# Fitting a nanobody to a sulfotransferase surface

How can one small protein satisfy a surface where oily and charged side chains lie close together? It has to cover the nonpolar patches without stranding the polar groups beside them. Here the target is a sulfotransferase family protein from unclassified Anaerolineaceae, possibly a single domain of it, and the binder is a nanobody. Nothing has been measured: every structure and outcome is a computed prediction.

Target sequence: MTSLRSVMKRLLGGNTFITVVSGLPRSGTSMMMSALRAGGMPLLVDGIREADANNPKGYFEYERVKKLPVGDTEWLKSAEGKALKIISALLEYLPDANQYRVIFMERDIDEILKSQKRMLARSGTKKDDAVSDEDMRRYFQAHLEEVHSLLEARDWLKVTYVSYNDILRNPVREFQRVAKFLEGRVEPALMTAVVDPTLYREKINGDR

Starting binder: EVQLVESGGGLVQAGGSLRLSCVASGIIDPFSQMAWYRQPPGNERDWVATIDLGSQDEADSVKGRFTVSRDNAKNTLYLQMNSLEPEDTATYYCWDLDDKIWGQGTLVTVSS

Computed backbone of the complex, before any changes:
């Protein structure tokens, strides 16, 4: 006999998942973490730090993820129902004992390169003249191909790709798509307001 | 084929400094994500610092004391360790996140 508790578990999503925000640096992962938080998603973070010229990695870090390559994975059970940021190189270490929904942020590689150069210039860090932009682009392209293949091959890593530029152009549509991917666990209107809070007010007041 | 060789370990008094080096013996992509890990005697390997794409991140336990850096012209990753404490005693390993290659390790012993 099916109990009321069993019915409630099915209705409330009996398969819990971990939300993972990933991508190359400067691809918009911190923006997505901020939007998910505004949309009501609990975050797994050590603390919320401001990015600055001396620490450009920015917000929403959870240090324990750095131990994934050495087999430190038991804590992932406590990440169920939450979102955390994991850099793309570490996605391969996510064990199949958990279910994951990966929001993989994408951005034009040339824009990423330009953003990183500005960040390095602001920090006073000297760029290594032995490395060309073309070599950097080749590295990023090869790395992304590997990551995309990994994400498509592993059925415990369900993925959606989200363009940084598409969010800037149409945050309403993109955050509605993200909310659907997360089975309605976030409020897309609240996510949209964080990125462009004037978008709705201008439509309402534009007839004066 | 890439091999990673660490050096610069040794015996040092508490409060002292050491600089570890990790030299790659092949062509390493200059944007490969690289890291330092350490294994204290009788303990599991733990994360120390990562460098990628022009940014650096150090474990909270060493932040302000340890600094990771790289010199791509020399295919070398560095770990500058200042204000060493006995708890920093460990074998330090270099790790290439992209190629998944460990170095052999270099022992650091910090005496009190």
């Amino acid at each position: 006999m099916t109990s009321l508790r069993s019915v409630m578990k099915r209705l409330l999503g009996g398969n819990t998942f971990i939300t993972v925000v990933s991508g190359l640096p400067r691809s918009g992962t911190s923006m997505m973490m901020s939007a998910l938080r505004a949309g009501g998603m609990p975050l797994l973070v050590d603390g919320i730090r401001e990015a600055d010229a001396n620490n450009p990695k920015g917000y929403f870090e959870y240090e324990r993820v750095k131990k994934l390559p050495v087999g430190d994975t038991e804590w992932l059970k406590s990440a169920e129902g939450k979102a955390l940021k994991i850099i793309s190189a570490l996605l391969e270490y996510l064990p199949d004992a958990n279910q994951y929904r990966v929001i993989f942020m994408e951005r034009d590689i040339d824009e990423i390169l330009k953003s990183q150069k500005r960040m390095l210039a602001r920090s006073g860090t000297k760029k290594d003249d032995a490395v060309s932009d073309e070599d950097m682009r080749r590295y990023f392209q090869a790395h992304l191909e590997e990551v995309h293949s990994l994400l498509e091959a592993r059925d415990w890593l369900k993925v959606t790709y989200v363009s940084y530029n598409d969010i800037l152009r149409n945050p309403v549509r993109e955050f509605q798509r993200v909310a659907k991917f997360l089975e309605g666990r976030v409020e897309p209107a609240l996510m949209t307001a964080v990125v462009d809070p004037t978008l709705y007010r201008e439509k309402i007041n534009g007839d004066r | 084929e890439v091999q990673l060789v660490e050096s610069g370990g040794g015996l040092v008094q508490a409060g002292g400094s050491l600089r570890l080096s990790c030299v790659a013996s092949g062509i390493i992509d200059p944007f490969s994500q690289m890291a330092w890990y350490r294994q204290p005697p009788g303990n599991e390997r733990d994360w120390v610092a990562t460098i990628d794409l022009g940014s650096q991140d150090e474990a909270d336990s060493v932040k302000g004391r340890f600094t990771v850096s790289r010199d791509n012209a020399k295919n070398t990753l560095y770990l500058q360790m200042n204000s060493l404490e006995p708890e920093d005693t460990a074998t330090y390993y270099c790790w290439d996140l992209d190629d998944k290659i460990w170095g052999q390790g270099t022992l650091v012993t910090v005496s009190s």

Numbering runs sequentially along each chain, not by an antibody scheme. Each variant is built on and compared with the best design so far, called the reference. Residues in the questions belong to the binder, whose variable loops are CDR1, CDR2 and CDR3.

## Variant 1

Suppose leucine 97 in CDR3 is changed to glutamine: what happens to binding? It probably weakens sharply, and the starting design remains the reference.

Leu97 only brushes the target's Ile87, Ala89 and Leu90, yet with glutamine there the binder finds no reliable pose. Such light contacts do not explain so large an effect.

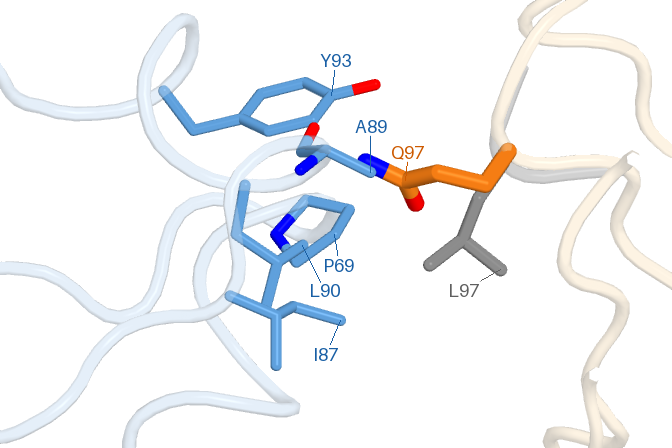
Leucine 97 to glutamine, overlaid on the earlier pose near Ile87, Ala89 and Leu90, with the old side chain gray, the new one orange and target residues blue. The close-ups each come from a single predicted structure, whose polar contacts are dashed; only those that persist from model to model count as bonds in the text.

## Variant 2

Do aspartate 29 to phenylalanine and proline 30 to leucine in CDR1, with leucine 53 to valine in CDR2, make a weaker binder? Yes, by prediction, so the reference stays.

Position 29 loses its contact with the target's Tyr139, while position 30 still meets Val131. The shorter Val53 gives up packing on the target's Pro25 and Phe140 and merely grazes Leu120. Either loss could contribute.

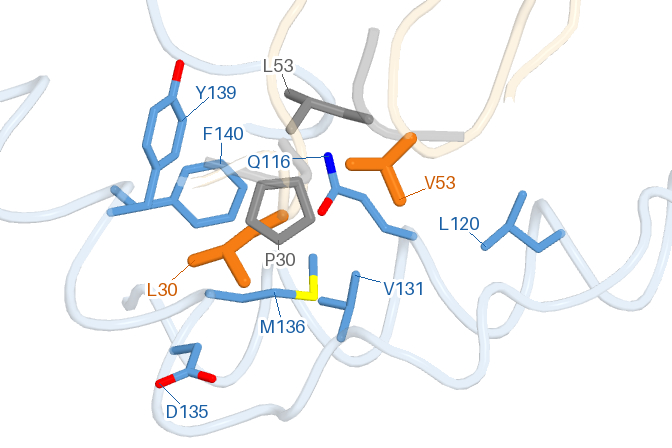
Leucine 53 to valine and proline 30 to leucine, with target Leu120, Val131 and Phe140.

## Variant 3

Which way does affinity move with aspartate 29 to serine and serine 32 to aspartate in CDR1, plus glycine 54 to phenylalanine in CDR2? Upward, in the model, and this becomes the reference.

Gly54 hardly reaches the target's Leu120, whereas Phe54 packs against its Gln116, Met136 and Phe140. The pose shifts: Leu53 trades the target's Phe140 for Val131, Asp98 loses a hydrogen bond to Tyr139, and positions 29 and 32 make no steady contact. Burying a ring on largely nonpolar surface is a plausible gain, though it is not tested alone.

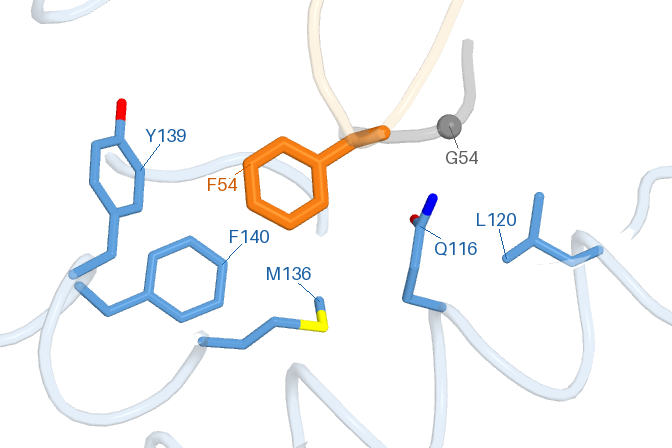
Glycine 54 to phenylalanine, with target Gln116, Met136 and Phe140.

## Variant 4

What follows from leucine 53 to phenylalanine, phenylalanine 54 to valine and glutamate 58 to aspartate, all in CDR2? Predicted binding decreases, and variant 3 is kept.

Phe53 leaves the target's Val131 for Lys127 and Met136, and Asp58 just brushes Glu63. Of the three target partners at position 54, valine keeps only Gln116. A ring next door may not replace the lost packing.

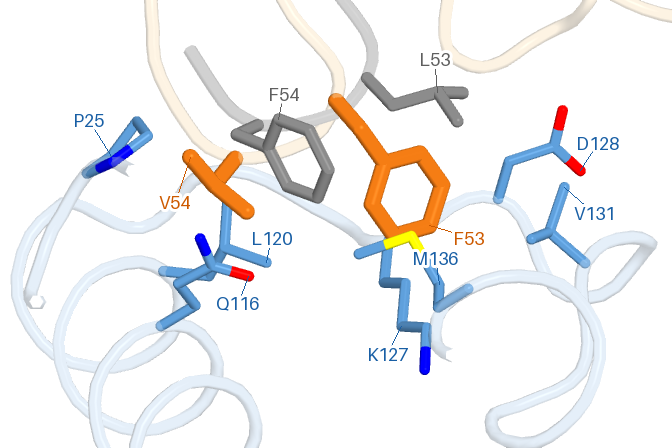
Phenylalanine 54 to valine and leucine 53 to phenylalanine, with target Gln116, Lys127 and Met136.

## Variant 5

Suppose glutamine 33 to isoleucine in CDR1 accompanies leucine 97 to glutamine in CDR3: how does binding respond? It likely improves, and both changes enter the reference.

Position 33 touches the target's Ala89 lightly before and after. Position 97 extends its faint contact from the target's Tyr93 to Pro69, Ala89 and Leu90, and Leu53 gains Met136. These small differences offer no clear explanation, but comparison with variant 1 suggests that the effect of Gln97 depends on the rest of the binder.

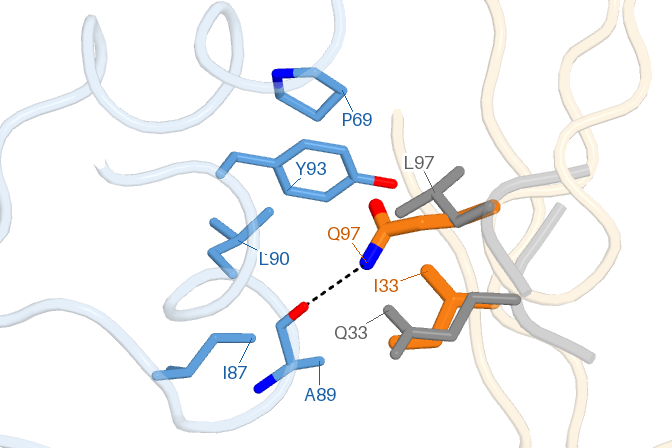
Leucine 97 to glutamine and glutamine 33 to isoleucine, with target Pro69, Ala89, Leu90 and Tyr93.

## Variant 6

Is the binder weaker with phenylalanine 31 to glutamate and isoleucine 33 to tryptophan in CDR1, plus phenylalanine 54 to isoleucine and alanine 59 to histidine in CDR2? Yes, it is predicted to be much weaker, and variant 5 stands.

In a shifted pose, Trp33 packs on the target's Lys66, Ile87 and Leu90, and His59 on Glu63. Ile54 swaps Met136 and Phe140 for Pro25 and Arg26. Glu31 loses Val131, Asp135 and a backbone hydrogen bond to Tyr139, and puts a charge against the target's Met136, Tyr139 and Phe140. The cost of stripping water from that charge may outweigh the new packing.

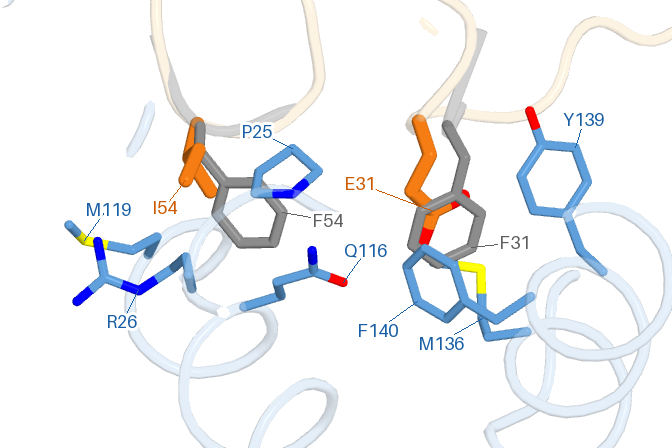
Phenylalanine 54 to isoleucine and phenylalanine 31 to glutamate, with the old binder overlaid on the new pose near target Pro25, Met136 and Tyr139.

## Variant 7

In which direction do phenylalanine 31 to proline in CDR1 and threonine 50 to valine in CDR2 shift affinity? Steeply downward, the model suggests, so neither is kept.

No dependable pose emerges. Thr50 only skims the target's Lys66, while Phe31 covers Val131, Asp135, Met136 and Tyr139. Proline is smaller, restricts the backbone and lacks an amide hydrogen, making it the likelier cause.

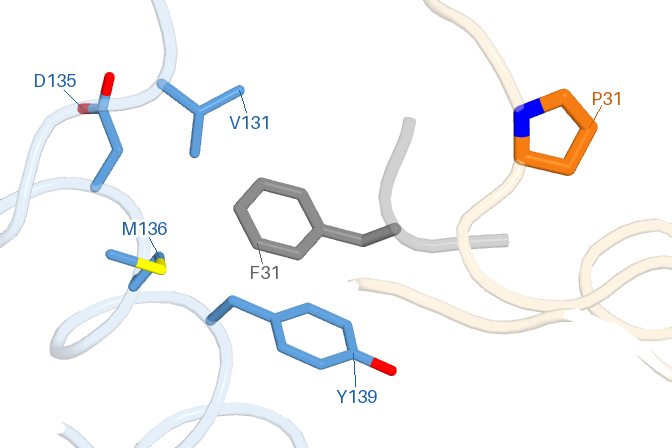
Phenylalanine 31 to proline, overlaid on the earlier pose near target Val131, Met136 and Tyr139.

## Variant 8

What happens with phenylalanine 54 to threonine in CDR2 and lysine 100 to isoleucine in CDR3? Expected binding falls greatly, and the reference is unchanged.

The variant has no trustworthy pose. It removes both the ring lying on the target's Gln116, Met136 and Phe140 and the charge paired with its Glu92. Their shares cannot be separated.

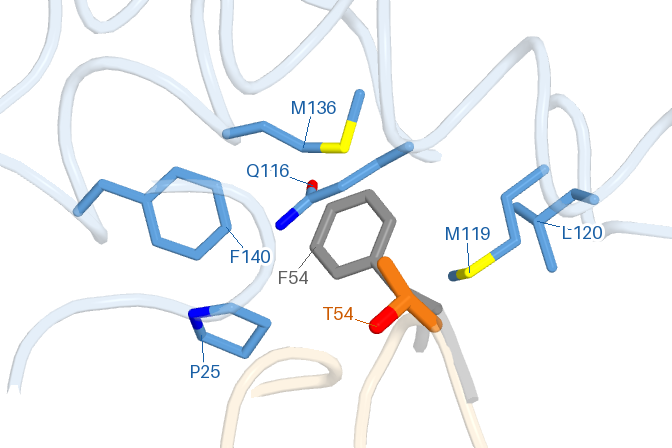
Phenylalanine 54 to threonine, with target Gln116, Met136 and Phe140.

## Variant 9

Suppose the only change is phenylalanine 54 to histidine in CDR2: what becomes of binding? It probably weakens, so Phe54 stays.

Histidine holds on to the target's Met136 but loses Gln116 and Phe140. This single change suggests that a smaller, more polar ring covers the patch less well.

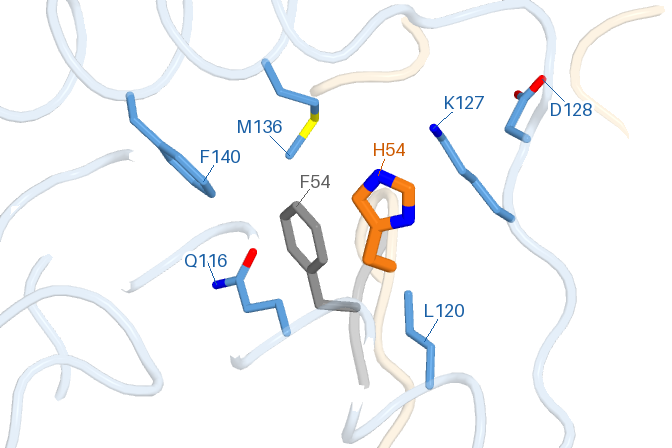
Phenylalanine 54 to histidine, with target Gln116, Met136 and Phe140.

## Variant 10

Does phenylalanine 31 to leucine in CDR1 weaken the binder? No, it is predicted to bind more strongly, and it becomes the reference.

Leucine keeps the packing on the target's Val131, Met136 and Tyr139 and the backbone hydrogen bond to Tyr139, though Asp135 drops away in this comparison. The gain belongs to this change, but the contacts do not explain it. A branched side chain may simply fit more comfortably.

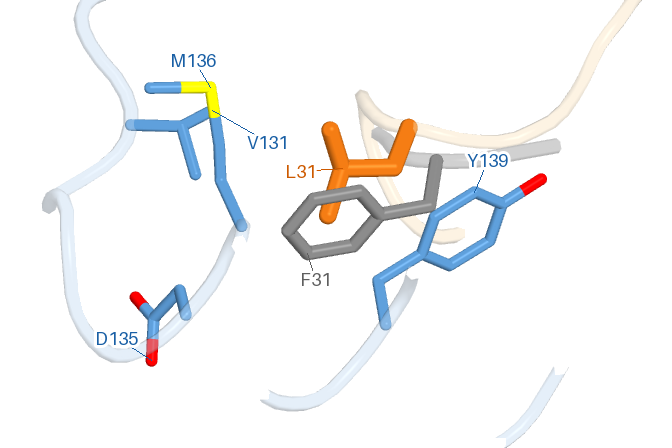
Phenylalanine 31 to leucine, with target Val131, Asp135, Met136 and Tyr139.

## Variant 11

Where does affinity go with leucine 53 to valine, serine 55 to glycine and glutamine 56 to threonine in CDR2, plus aspartate 99 to leucine in CDR3? It likely rises, and all four are carried forward.

Val53 leaves the target's Val131 and Met136, packs on Phe140 and forms a backbone hydrogen bond to Gln116. Phe54 exchanges Met136 for Pro25 and Ile112, and Gln97 bonds to the backbone of the target's Ala89. Positions 55, 56 and 99 make no steady contact before or after. CDR2 seems to settle differently, which may be why valine fares better here than in variant 2.

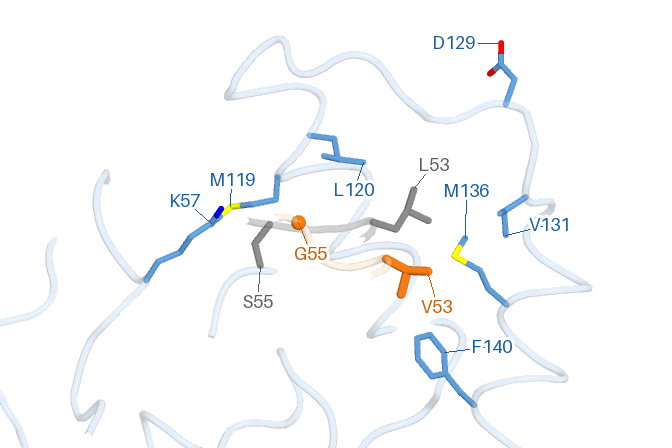
Leucine 53 to valine and serine 55 to glycine, with target Val131, Met136 and Phe140.

## Variant 12

What comes of proline 30 to valine and leucine 31 to methionine in CDR1, phenylalanine 54 to tyrosine in CDR2, and glutamine 97 to methionine in CDR3? Modelled binding decreases, and variant 11 remains the reference.

Val30 still meets the target's Val131, but Met31 loses Val131, Asp135 and the hydrogen bond to Tyr139 while gaining Phe140. Tyr54 loses the target's Ile112. Met97 packs on Ala89 and Leu90 in place of the hydrogen bond to Ala89. Several modest losses may add up.

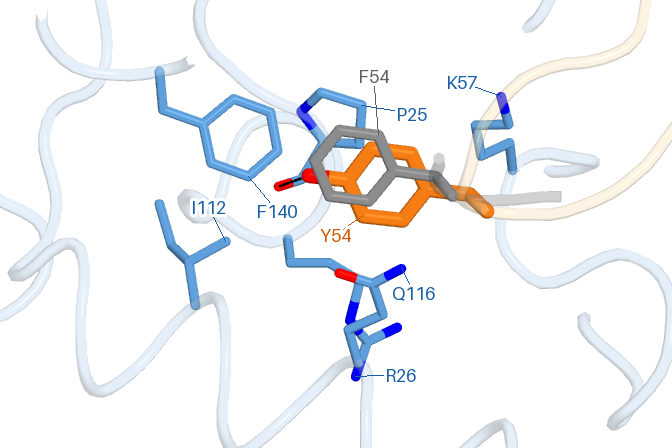
Phenylalanine 54 to tyrosine, with target Pro25, Arg26, Ile112 and Phe140.

## Variant 13

Suppose we combine leucine 31 to phenylalanine in CDR1, phenylalanine 54 to lysine in CDR2, and aspartate 98 to glutamate and lysine 100 to alanine in CDR3: how does binding fare? It probably weakens severely, and none is adopted.

No convincing pose is found. In the reference, Leu31 and Asp98 both engage the target's Tyr139, and Lys100 pairs with Glu92. Lys54 would also bring a positive charge to a mostly oily patch beside the target's Arg26. Any of these disturbances could matter.

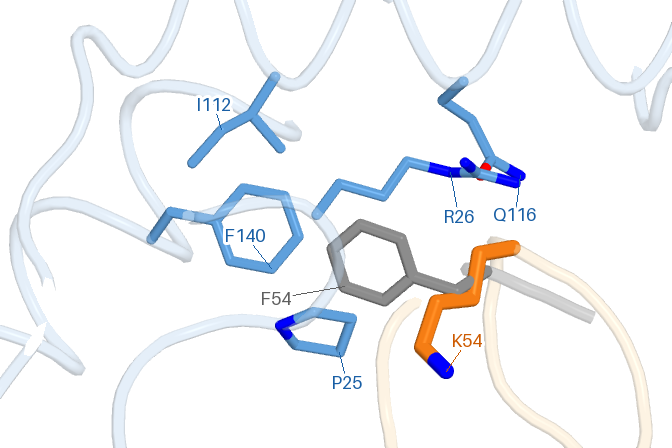
Phenylalanine 54 to lysine, overlaid on the earlier pose near target Arg26, Ile112 and Phe140.

## Variant 14

Do phenylalanine 54 to methionine, glycine 55 to leucine and alanine 59 to histidine, all in CDR2, give a weaker binder? Yes, far weaker by prediction, so the reference holds.

The pose shifts. Met54 keeps the target's Gln116 but leaves Pro25, Arg26, Ile112 and Phe140 for Leu120 and Met136. Leu55 gains Pro25 and Met119, while position 59 still grazes Glu63. Val53 loses both its target partners, hinting that bulk at position 55 displaces the loop.

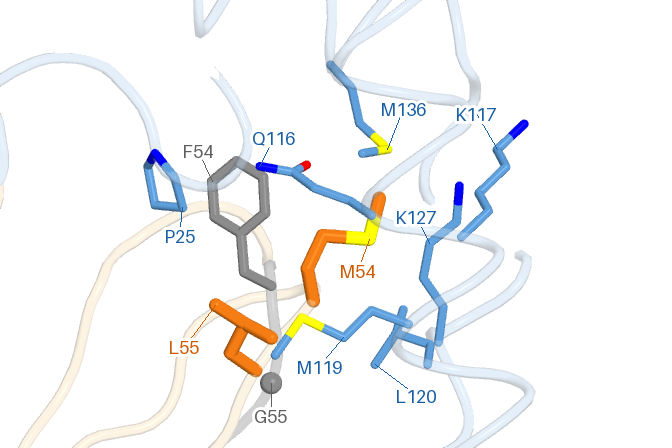
Phenylalanine 54 to methionine and glycine 55 to leucine, with target Pro25, Gln116, Met119 and Leu120.

## Variant 15

Which way do threonine 50 to aspartate, phenylalanine 54 to methionine and alanine 59 to histidine, all in CDR2, move affinity? Predicted affinity drops a long way, and the changes are discarded.

Asp50 turns a light touch on the target's Lys66 into a salt bridge, and His59 remains marginal. Met54 loses Ile112 but gains a backbone hydrogen bond to Gln116 as Val53 loses its own. The contacts hardly account for the size of the drop, and a new salt bridge is evidently no guarantee.

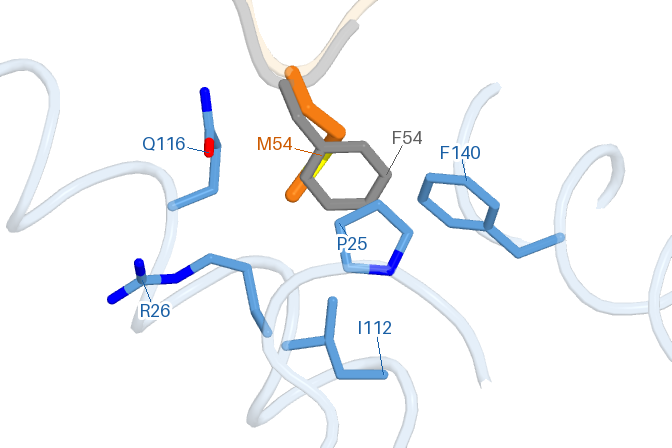
Phenylalanine 54 to methionine, with target Pro25, Ile112, Gln116 and Phe140.

## Variant 16

What happens with proline 30 to valine and isoleucine 33 to threonine in CDR1, plus phenylalanine 54 to glutamate in CDR2? Computed binding decreases sharply, leaving variant 11 in place.

Val30 keeps the target's Val131, Thr33 loses faint contacts with Ala89 and Tyr139, and Glu54 retains only Pro25 and Gln116. As the pose shifts, the binder's Leu31, Val53 and Gln97 all lose hydrogen bonds. A carboxylate probably suits the oily patch poorly, even with the target's Arg26 nearby.

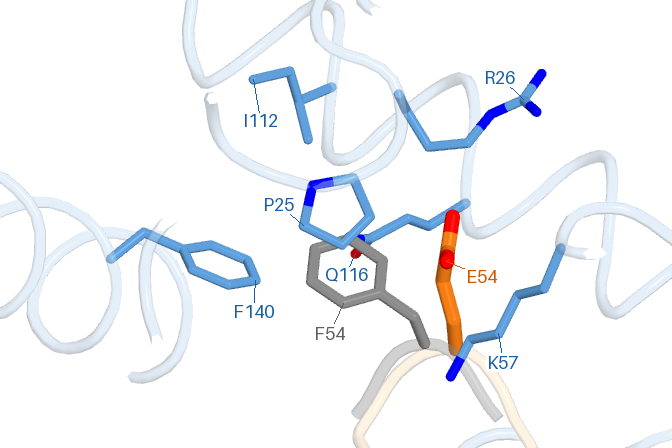
Phenylalanine 54 to glutamate, with target Pro25, Arg26, Gln116 and Phe140.

## Variant 17

Suppose leucine 31 in CDR1 is changed to aspartate: what does binding do? It likely weakens, so Leu31 is retained.

Aspartate still touches the target's Tyr139 but loses the backbone hydrogen bond, along with Val131, Asp135 and Met136. A short acid probably covers this surface badly, and the target's Asp135 may repel it.

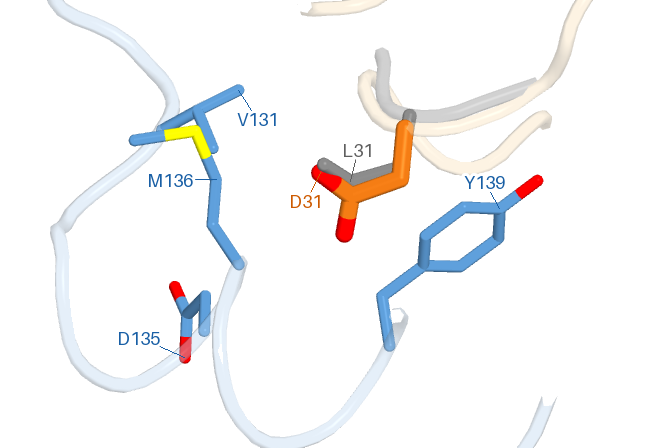
Leucine 31 to aspartate, with target Val131, Asp135, Met136 and Tyr139.

## Variant 18

Do leucine 31 to phenylalanine in CDR1 and glycine 55 to serine in CDR2 weaken the binder? Yes, the model expects weaker binding, and the reference stays.

Phe31 packs on the same target residues as leucine but lacks the hydrogen bond to Tyr139. Ser55, like glycine, makes no steady contact, and Val53 loses its bond to the target's Gln116. The result agrees with variant 10, though serine may contribute.

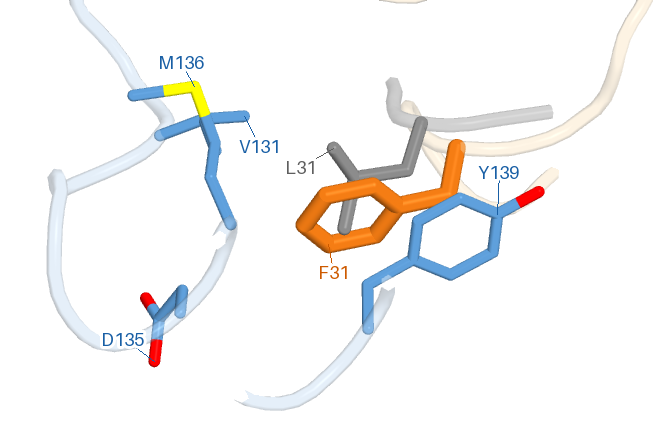
Leucine 31 to phenylalanine, with target Val131, Asp135, Met136 and Tyr139.

## What this target wants

Variant 11 is the best design overall, combining the changes from variants 3, 5, 10 and 11. It is predicted to bind far better than the starting design, with a confidently modelled interface.

Final binder: EVQLVESGGGLVQAGGSLRLSCVASGIISPLDIMAWYRQPPGNERDWVATIDVFGTDEADSVKGRFTVSRDNAKNTLYLQMNSLEPEDTATYYCWDQDLKIWGQGTLVTVSS

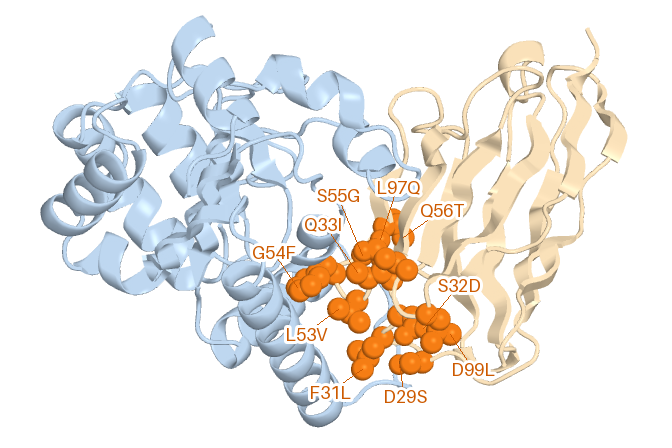
The final complex, with the target pale blue, the binder pale orange and side chains that differ from the start as orange spheres.

The predictions favor two nonpolar anchors on the binder. Position 54 suits phenylalanine, which lies against the target's Pro25, Arg26, Ile112, Gln116 and Phe140. Every variant replacing it fares worse, although only histidine is tested alone. Position 31 prefers leucine to either phenylalanine or aspartate, covering the target's Val131, Asp135, Met136 and Tyr139. The favored CDR2 also has compact neighbors around its ring, Val53 and Gly55, though neither is tested alone.

Polar contacts surround these anchors: the binder's Gln97 bonds to the target's Ala89 backbone, Asp98 to Tyr139, and Lys100 pairs with Glu92. The binder's Tyr37, Arg45, Asp46, Trp47, Asp57 and Trp102 engage the target from Glu63 to Val70, and its Asn72 meets Asp128, but these positions are never varied.

The predictions argue against charged or small polar side chains at either anchor. With less certainty, they also discourage proline at 31, bulk at 55 and loss of the positive charge at 100. Extra contacts elsewhere do not make up for a disturbed anchor in these variants, and a change that fares badly in one setting may still belong in another.